# A minibinder for a Chlorobiaceae 8-oxo-dGTP diphosphatase

This site on 8-oxo-dGTP diphosphatase from Chlorobiaceae mixes clustered glutamates, exposed backbone and nonpolar side chains. A binder has to replace the water around the polar groups with suitable partners while also covering the nonpolar surface. All structures and effects on binding here come from prediction, so they are plausible estimates and not measurements.

Target sequence: MHTFTFCPKCGTPLQEAVIENRDRQQCPACSWIHYRNPLPVTIAFARNQDDELLVIRRAHPPAENEWALPGGFLETGETPEEGCLRELLEETSLKGRVEGLIGAYHRENEMYGSLLVIAYKIIVHTPEIRINHEVHEAGFYHPDALPDIRIPLHNQIISDAASLVSPGSLR

Starting binder: VNDSYPSFSSHNRQKRRIYEEQYNANLMAKFAALANMKDGEEKRARVAAIEAEMERLRKLIAAV

Changes always refer to the binder. Each variant is compared with the parent sequence, the best design up to that point.

## The N-terminal loop and the start of helix 1

Y5W/S9H ranks about the same as the starting design. Binder Tyr5 lies against target Pro62, Ala63 and Ile151, whereas Trp5 meets target Asn109. Binder His9 trades serine's hydrogen bonds to target Glu134 for contact with Glu91 and Glu134. The new contacts may offset the lost ones, but neither change is kept.

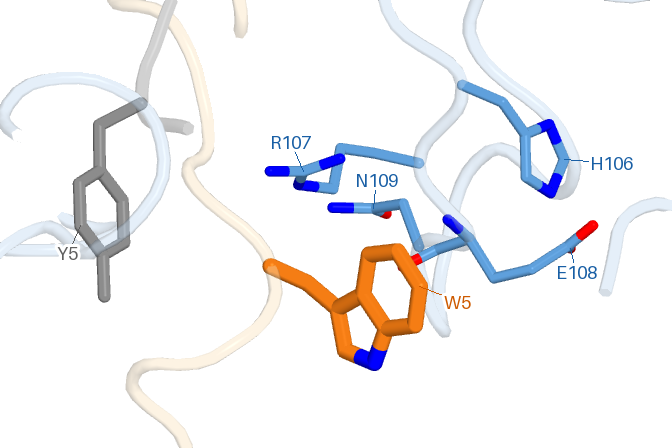
Y5W near target Arg107, Glu108 and Asn109, with the old binder laid onto the new pose; the old side chain is gray, the new one orange and target residues blue. In every panel, a dashed line is a polar contact in that particular model; some don't hold up in repeat predictions, and the text doesn't count them.

S10V lowers predicted affinity, and the binder has no reliable placement. Binder Ser10 sits against target Gly72 and Phe73, hydrogen bonding to the Phe73 backbone and to Glu87. Valine has no hydroxyl, and its branch probably crowds this spot.

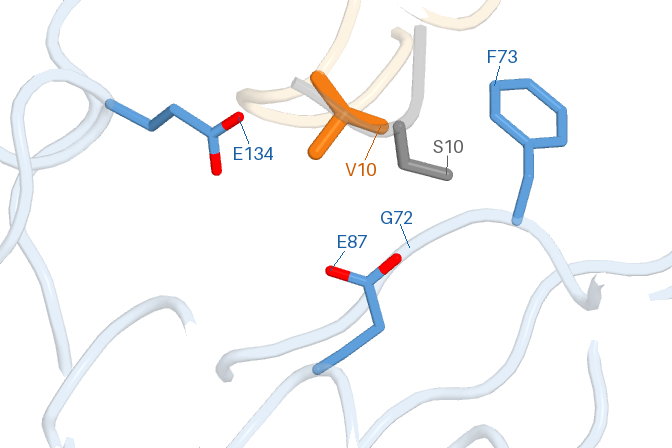
S10V with target Gly72, Phe73, Glu87 and Glu134.

With H11M, the modelled interaction gets stronger. Binder Met11 gives up histidine's side-chain hydrogen bond to target Tyr112, but keeps the backbone bond and the contact with that ring, and also reaches target Pro62. A flexible nonpolar chain plausibly fits better between the two rings. Elsewhere, binder Asn2 and Ser4 gain hydrogen bonds to target Asn109 and His154, while binder Glu21 loses one to target His2. This variant becomes the parent sequence.

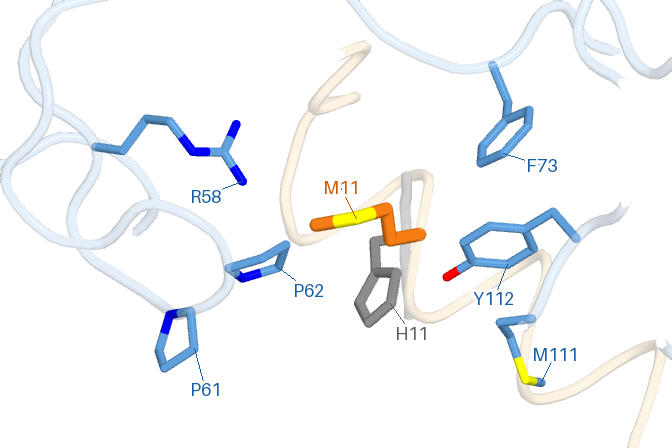
H11M with target Pro62, Phe73, Met111 and Tyr112.

D3E/F8D is expected to be a weaker binder. Binder Glu3 retains the salt bridge to target Arg107 but loses aspartate's hydrogen bond to the Leu153 backbone. Binder Asp8 gains a salt bridge to target Arg58, yet replaces an aromatic ring with a negative charge beside Glu134. Either change could be responsible.

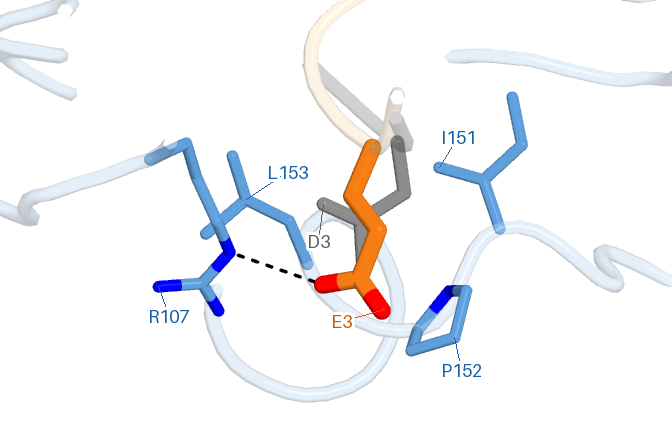
D3E with target Arg107, Pro152 and Leu153.

Y5M/P6Q/F8M/Y19S ranks far worse and yields no dependable pose. It removes the binder's rings from several target surfaces: Tyr5 from Pro62 and Ile151, Pro6 from Val41 and Phe73, Phe8 from His60, and Tyr19 from Met111. Their separate costs are unknown.

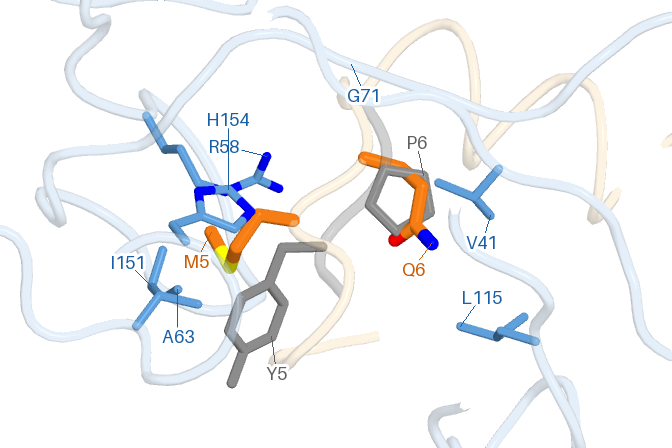
Y5M and P6Q with target Val41, Arg58, Ala63 and Ile151.

F8Y leaves predicted affinity essentially unchanged. Like phenylalanine, binder Tyr8 rests against target His60 and Glu134 and bonds to Glu134 through its backbone. The added hydroxyl finds no evident partner, and the parent sequence stays.

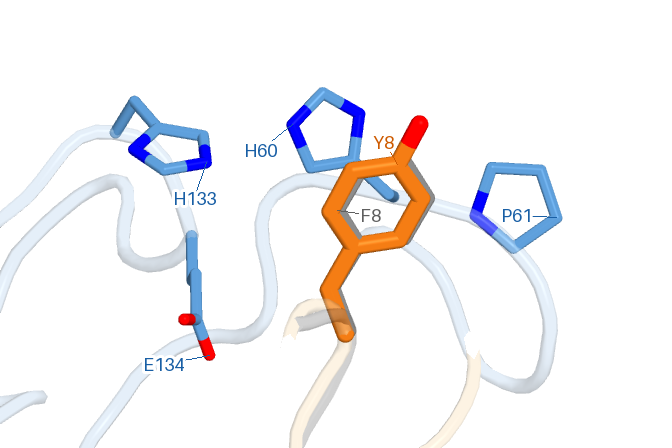
F8Y with target His60, Pro61, His133 and Glu134.

## The glutamate patch and the face of helix 1

R13A makes the modelled interaction much weaker, leaving the binder's position uncertain. Binder Arg13 forms salt bridges with target Glu75, Glu87 and Glu90, despite the like charge of target Arg86 nearby. Alanine has neither the reach nor the charge, so the loss probably reflects an acidic cluster left without a partner.

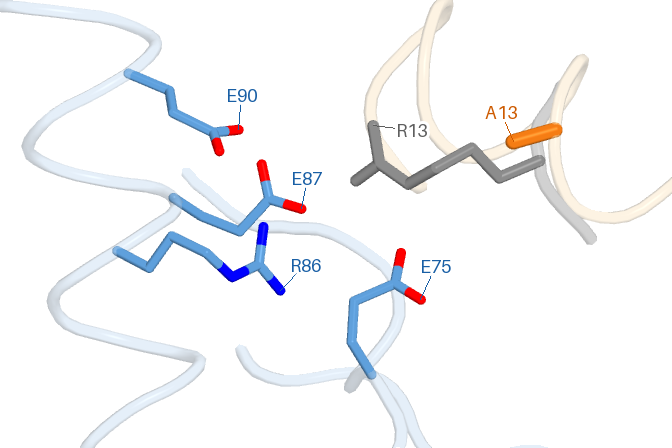
R13A with target Glu75, Arg86, Glu87 and Glu90.

S7T ranks worse, also without a trustworthy pose. Binder Ser7 makes a backbone-to-backbone hydrogen bond with target Gly71, bonds to Glu87 and touches Glu91. Threonine keeps the hydroxyl, which suggests that its extra methyl obstructs this close approach or disturbs the loop's shape.

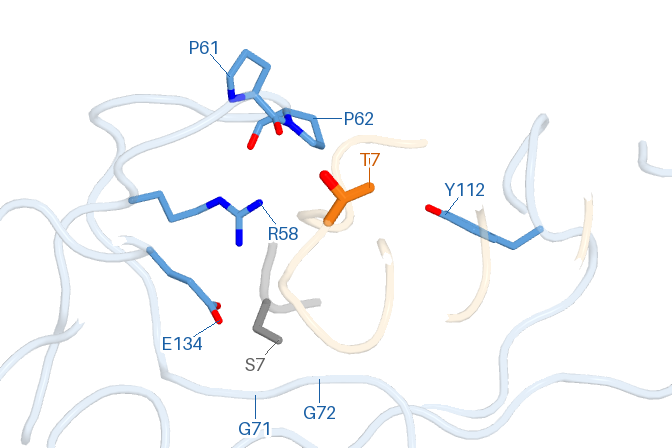
S7T laid onto the earlier design's pose, with target Arg58, Gly71, Gly72 and Glu134.

Predicted affinity is higher for S4A/F8Y/Q14M/F31L. Binder Ala4 only grazes a mostly nonpolar target patch that includes Ile43, Leu115 and Val117, and lacks the backbone bond Ser4 made to His154. Binder Met14 covers target Leu39, Phe73 and Tyr112 as glutamine did, without bringing a polar amide. Binder Tyr8 adds contact with target His133, and position 31 has no steady contact before or after.

Since F8Y alone was neutral, a better nonpolar match at positions 4 and 14 is a reasonable but unproven explanation. The gain comes even though binder Met11 loses its backbone bond to target Tyr112 and binder Arg17 its salt bridge to target Glu75. All four changes enter the parent sequence.

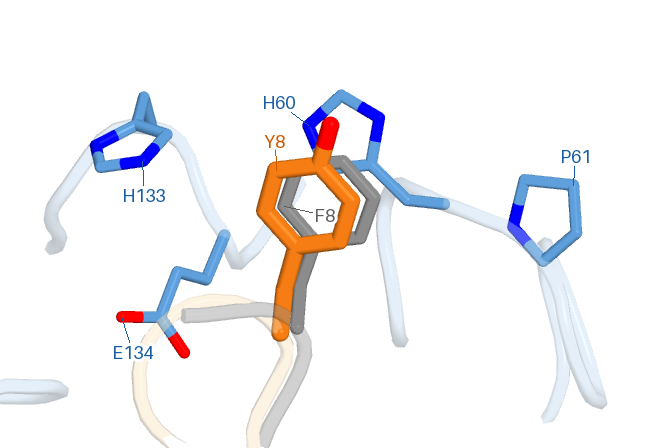
F8Y with target His60, His133 and Glu134.

S10K/R13L is expected to be a much weaker binder, and no clear pose emerges. Leucine cannot replace the salt bridges of binder Arg13. Lysine supplies a positive charge nearby, but is probably too long for the space binder Ser10 occupies against target Gly72 and Phe73.

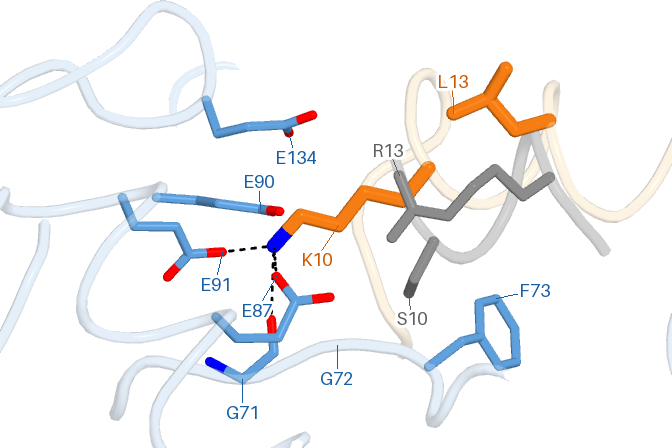
S10K and R13L with target Gly72, Phe73, Glu87 and Glu90.

For D3S/S10T, predicted affinity is far lower and the placement unresolved. Binder Ser3 lacks the charge that paired with target Arg107. Binder Thr10 keeps a hydroxyl but branches as valine does, which fits crowding near target Phe73, although the two effects cannot be separated.

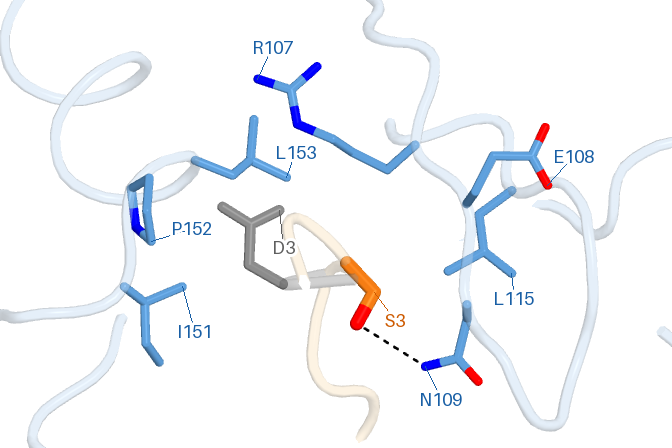
D3S with target Arg107, Pro152 and Leu153.

D3N/I18L ranks level with the parent sequence and is not carried forward. Binder Asn3 still touches target Arg107, but loses the salt bridge and the contacts with Pro152 and Leu153. Binder Leu18 meets target Tyr112 as isoleucine did. Meanwhile, binder Ala4 gains a backbone bond to target His154, and binder Arg13 loses its bridge to target Glu90. The charge at position 3 appears dispensable, at least in this combination.

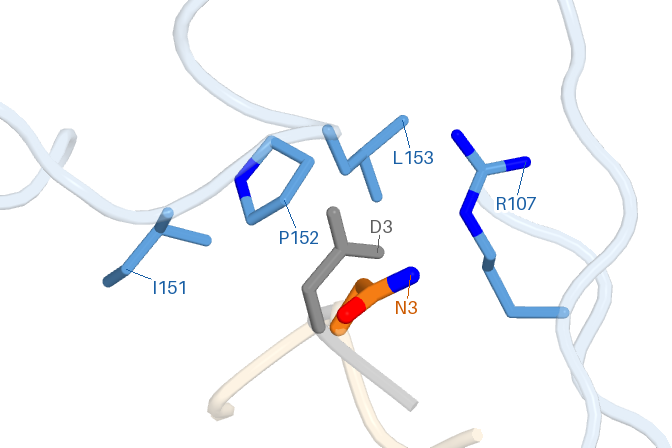
D3N with target Arg107, Ile151, Pro152 and Leu153.

The modelled interaction gets far weaker with M11F/R13L, which has no convincing pose. Binder Phe11 is more rigid than the methionine between target Pro62 and Tyr112. However, every variant lacking binder Arg13 fares badly, so that loss could explain the result alone.

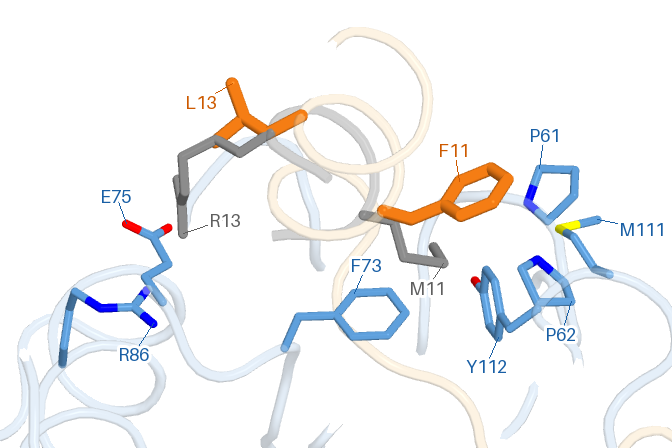
M11F and R13L with target Pro62, Glu75, Arg86 and Tyr112.

## The loop and the far end of helix 1

N2D/A33V ranks far better. Binder Asp2 touches and hydrogen bonds to target Asn109, just as asparagine did. Binder Val33 reaches target Gly11, where alanine had no steady contact. Backbone bonds return from binder Ala4 to target His154 and from binder Met11 to target Tyr112, as does the salt bridge from binder Arg17 to target Glu75, while a few other contacts lapse. The binder may be better seated overall, though the local contacts hardly explain so large a gain. Both changes join the parent sequence.

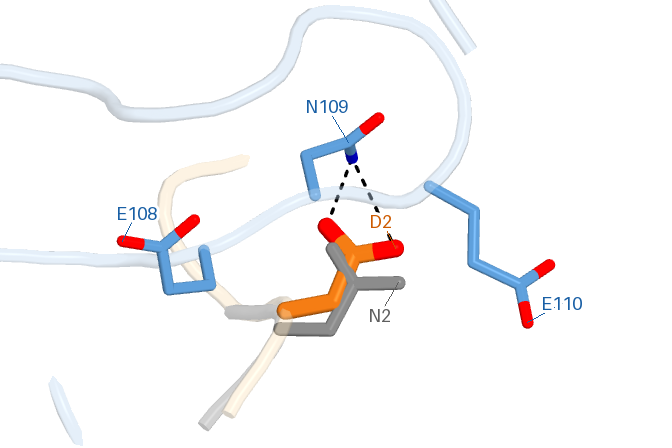
N2D with target Glu108, Asn109 and Glu110.

Y5L is expected to bind about as well as the parent sequence, which is retained. Binder Leu5 reproduces tyrosine's backbone bond to target Arg58 and its contacts with Arg58, Pro62, Ala63 and Ile151. Nonpolar bulk seems sufficient here.

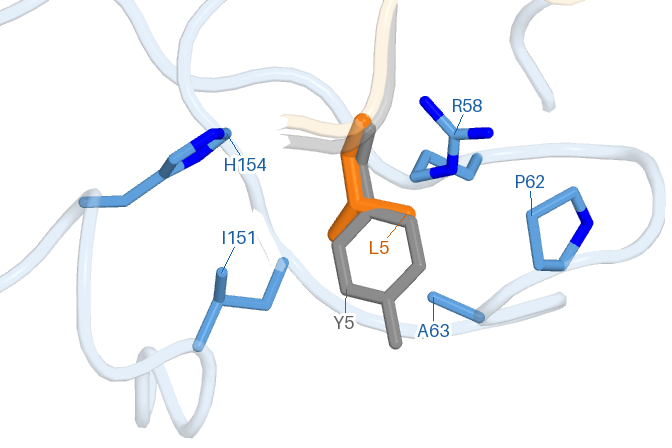
Y5L with target Arg58, Pro62, Ala63 and Ile151.

P6N/R17F weakens the modelled interaction. Binder Asn6 keeps proline's contacts with target Val41, Gly72 and Phe73 and its backbone bond to Arg58, but neighbouring binder Tyr5 loses its hold on Arg58. Binder Phe17 forfeits the salt bridge to target Glu75 and finds no steady replacement. A looser loop, the missing charge or both may account for the decline.

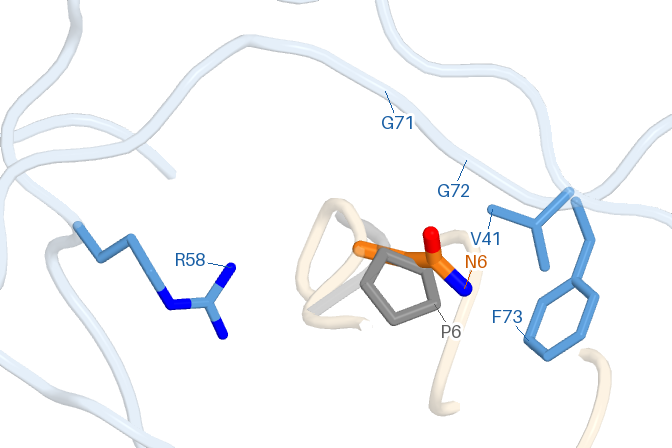
P6N with target Val41, Arg58, Gly72 and Phe73.

## The whole interface

The best design carries N2D/S4A/F8Y/H11M/Q14M/F31L/A33V. It ranks far better than the start, and its interface is predicted with confidence.

Final binder: VDDAYPSYSSMNRMKRRIYEEQYNANLMAKLAVLANMKDGEEKRARVAAIEAEMERLRKLIAAV

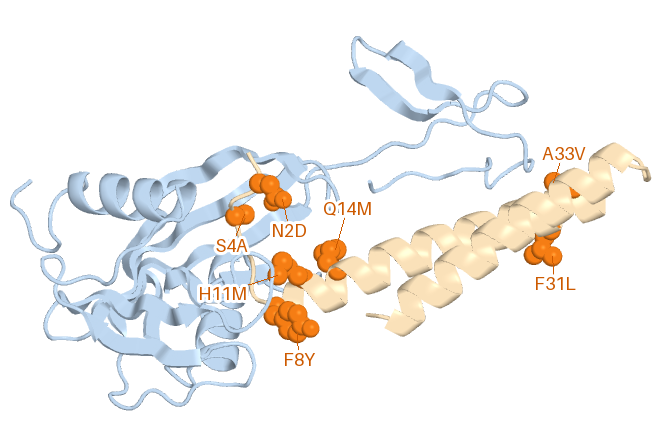
The final complex, with the target pale blue, the binder pale orange and side chains that differ from the start as orange spheres.

The predictions favor a binder with arginine at position 13 facing target Glu75, Glu87 and Glu90, and small, unbranched serines at 7 and 10 beside the target's Gly71–Phe73 stretch. Methionine suits binder position 11, between target Pro62 and Tyr112. Position 5 accepts tyrosine or leucine, and position 8 phenylalanine or tyrosine.

Support for binder Asp2, Ala4, Met14 and Val33, and for retaining Pro6 and Arg17, comes only from combined changes. What the predictions most consistently disfavor is enlarging binder Ser7 or Ser10, or replacing Arg13 with a nonpolar side chain.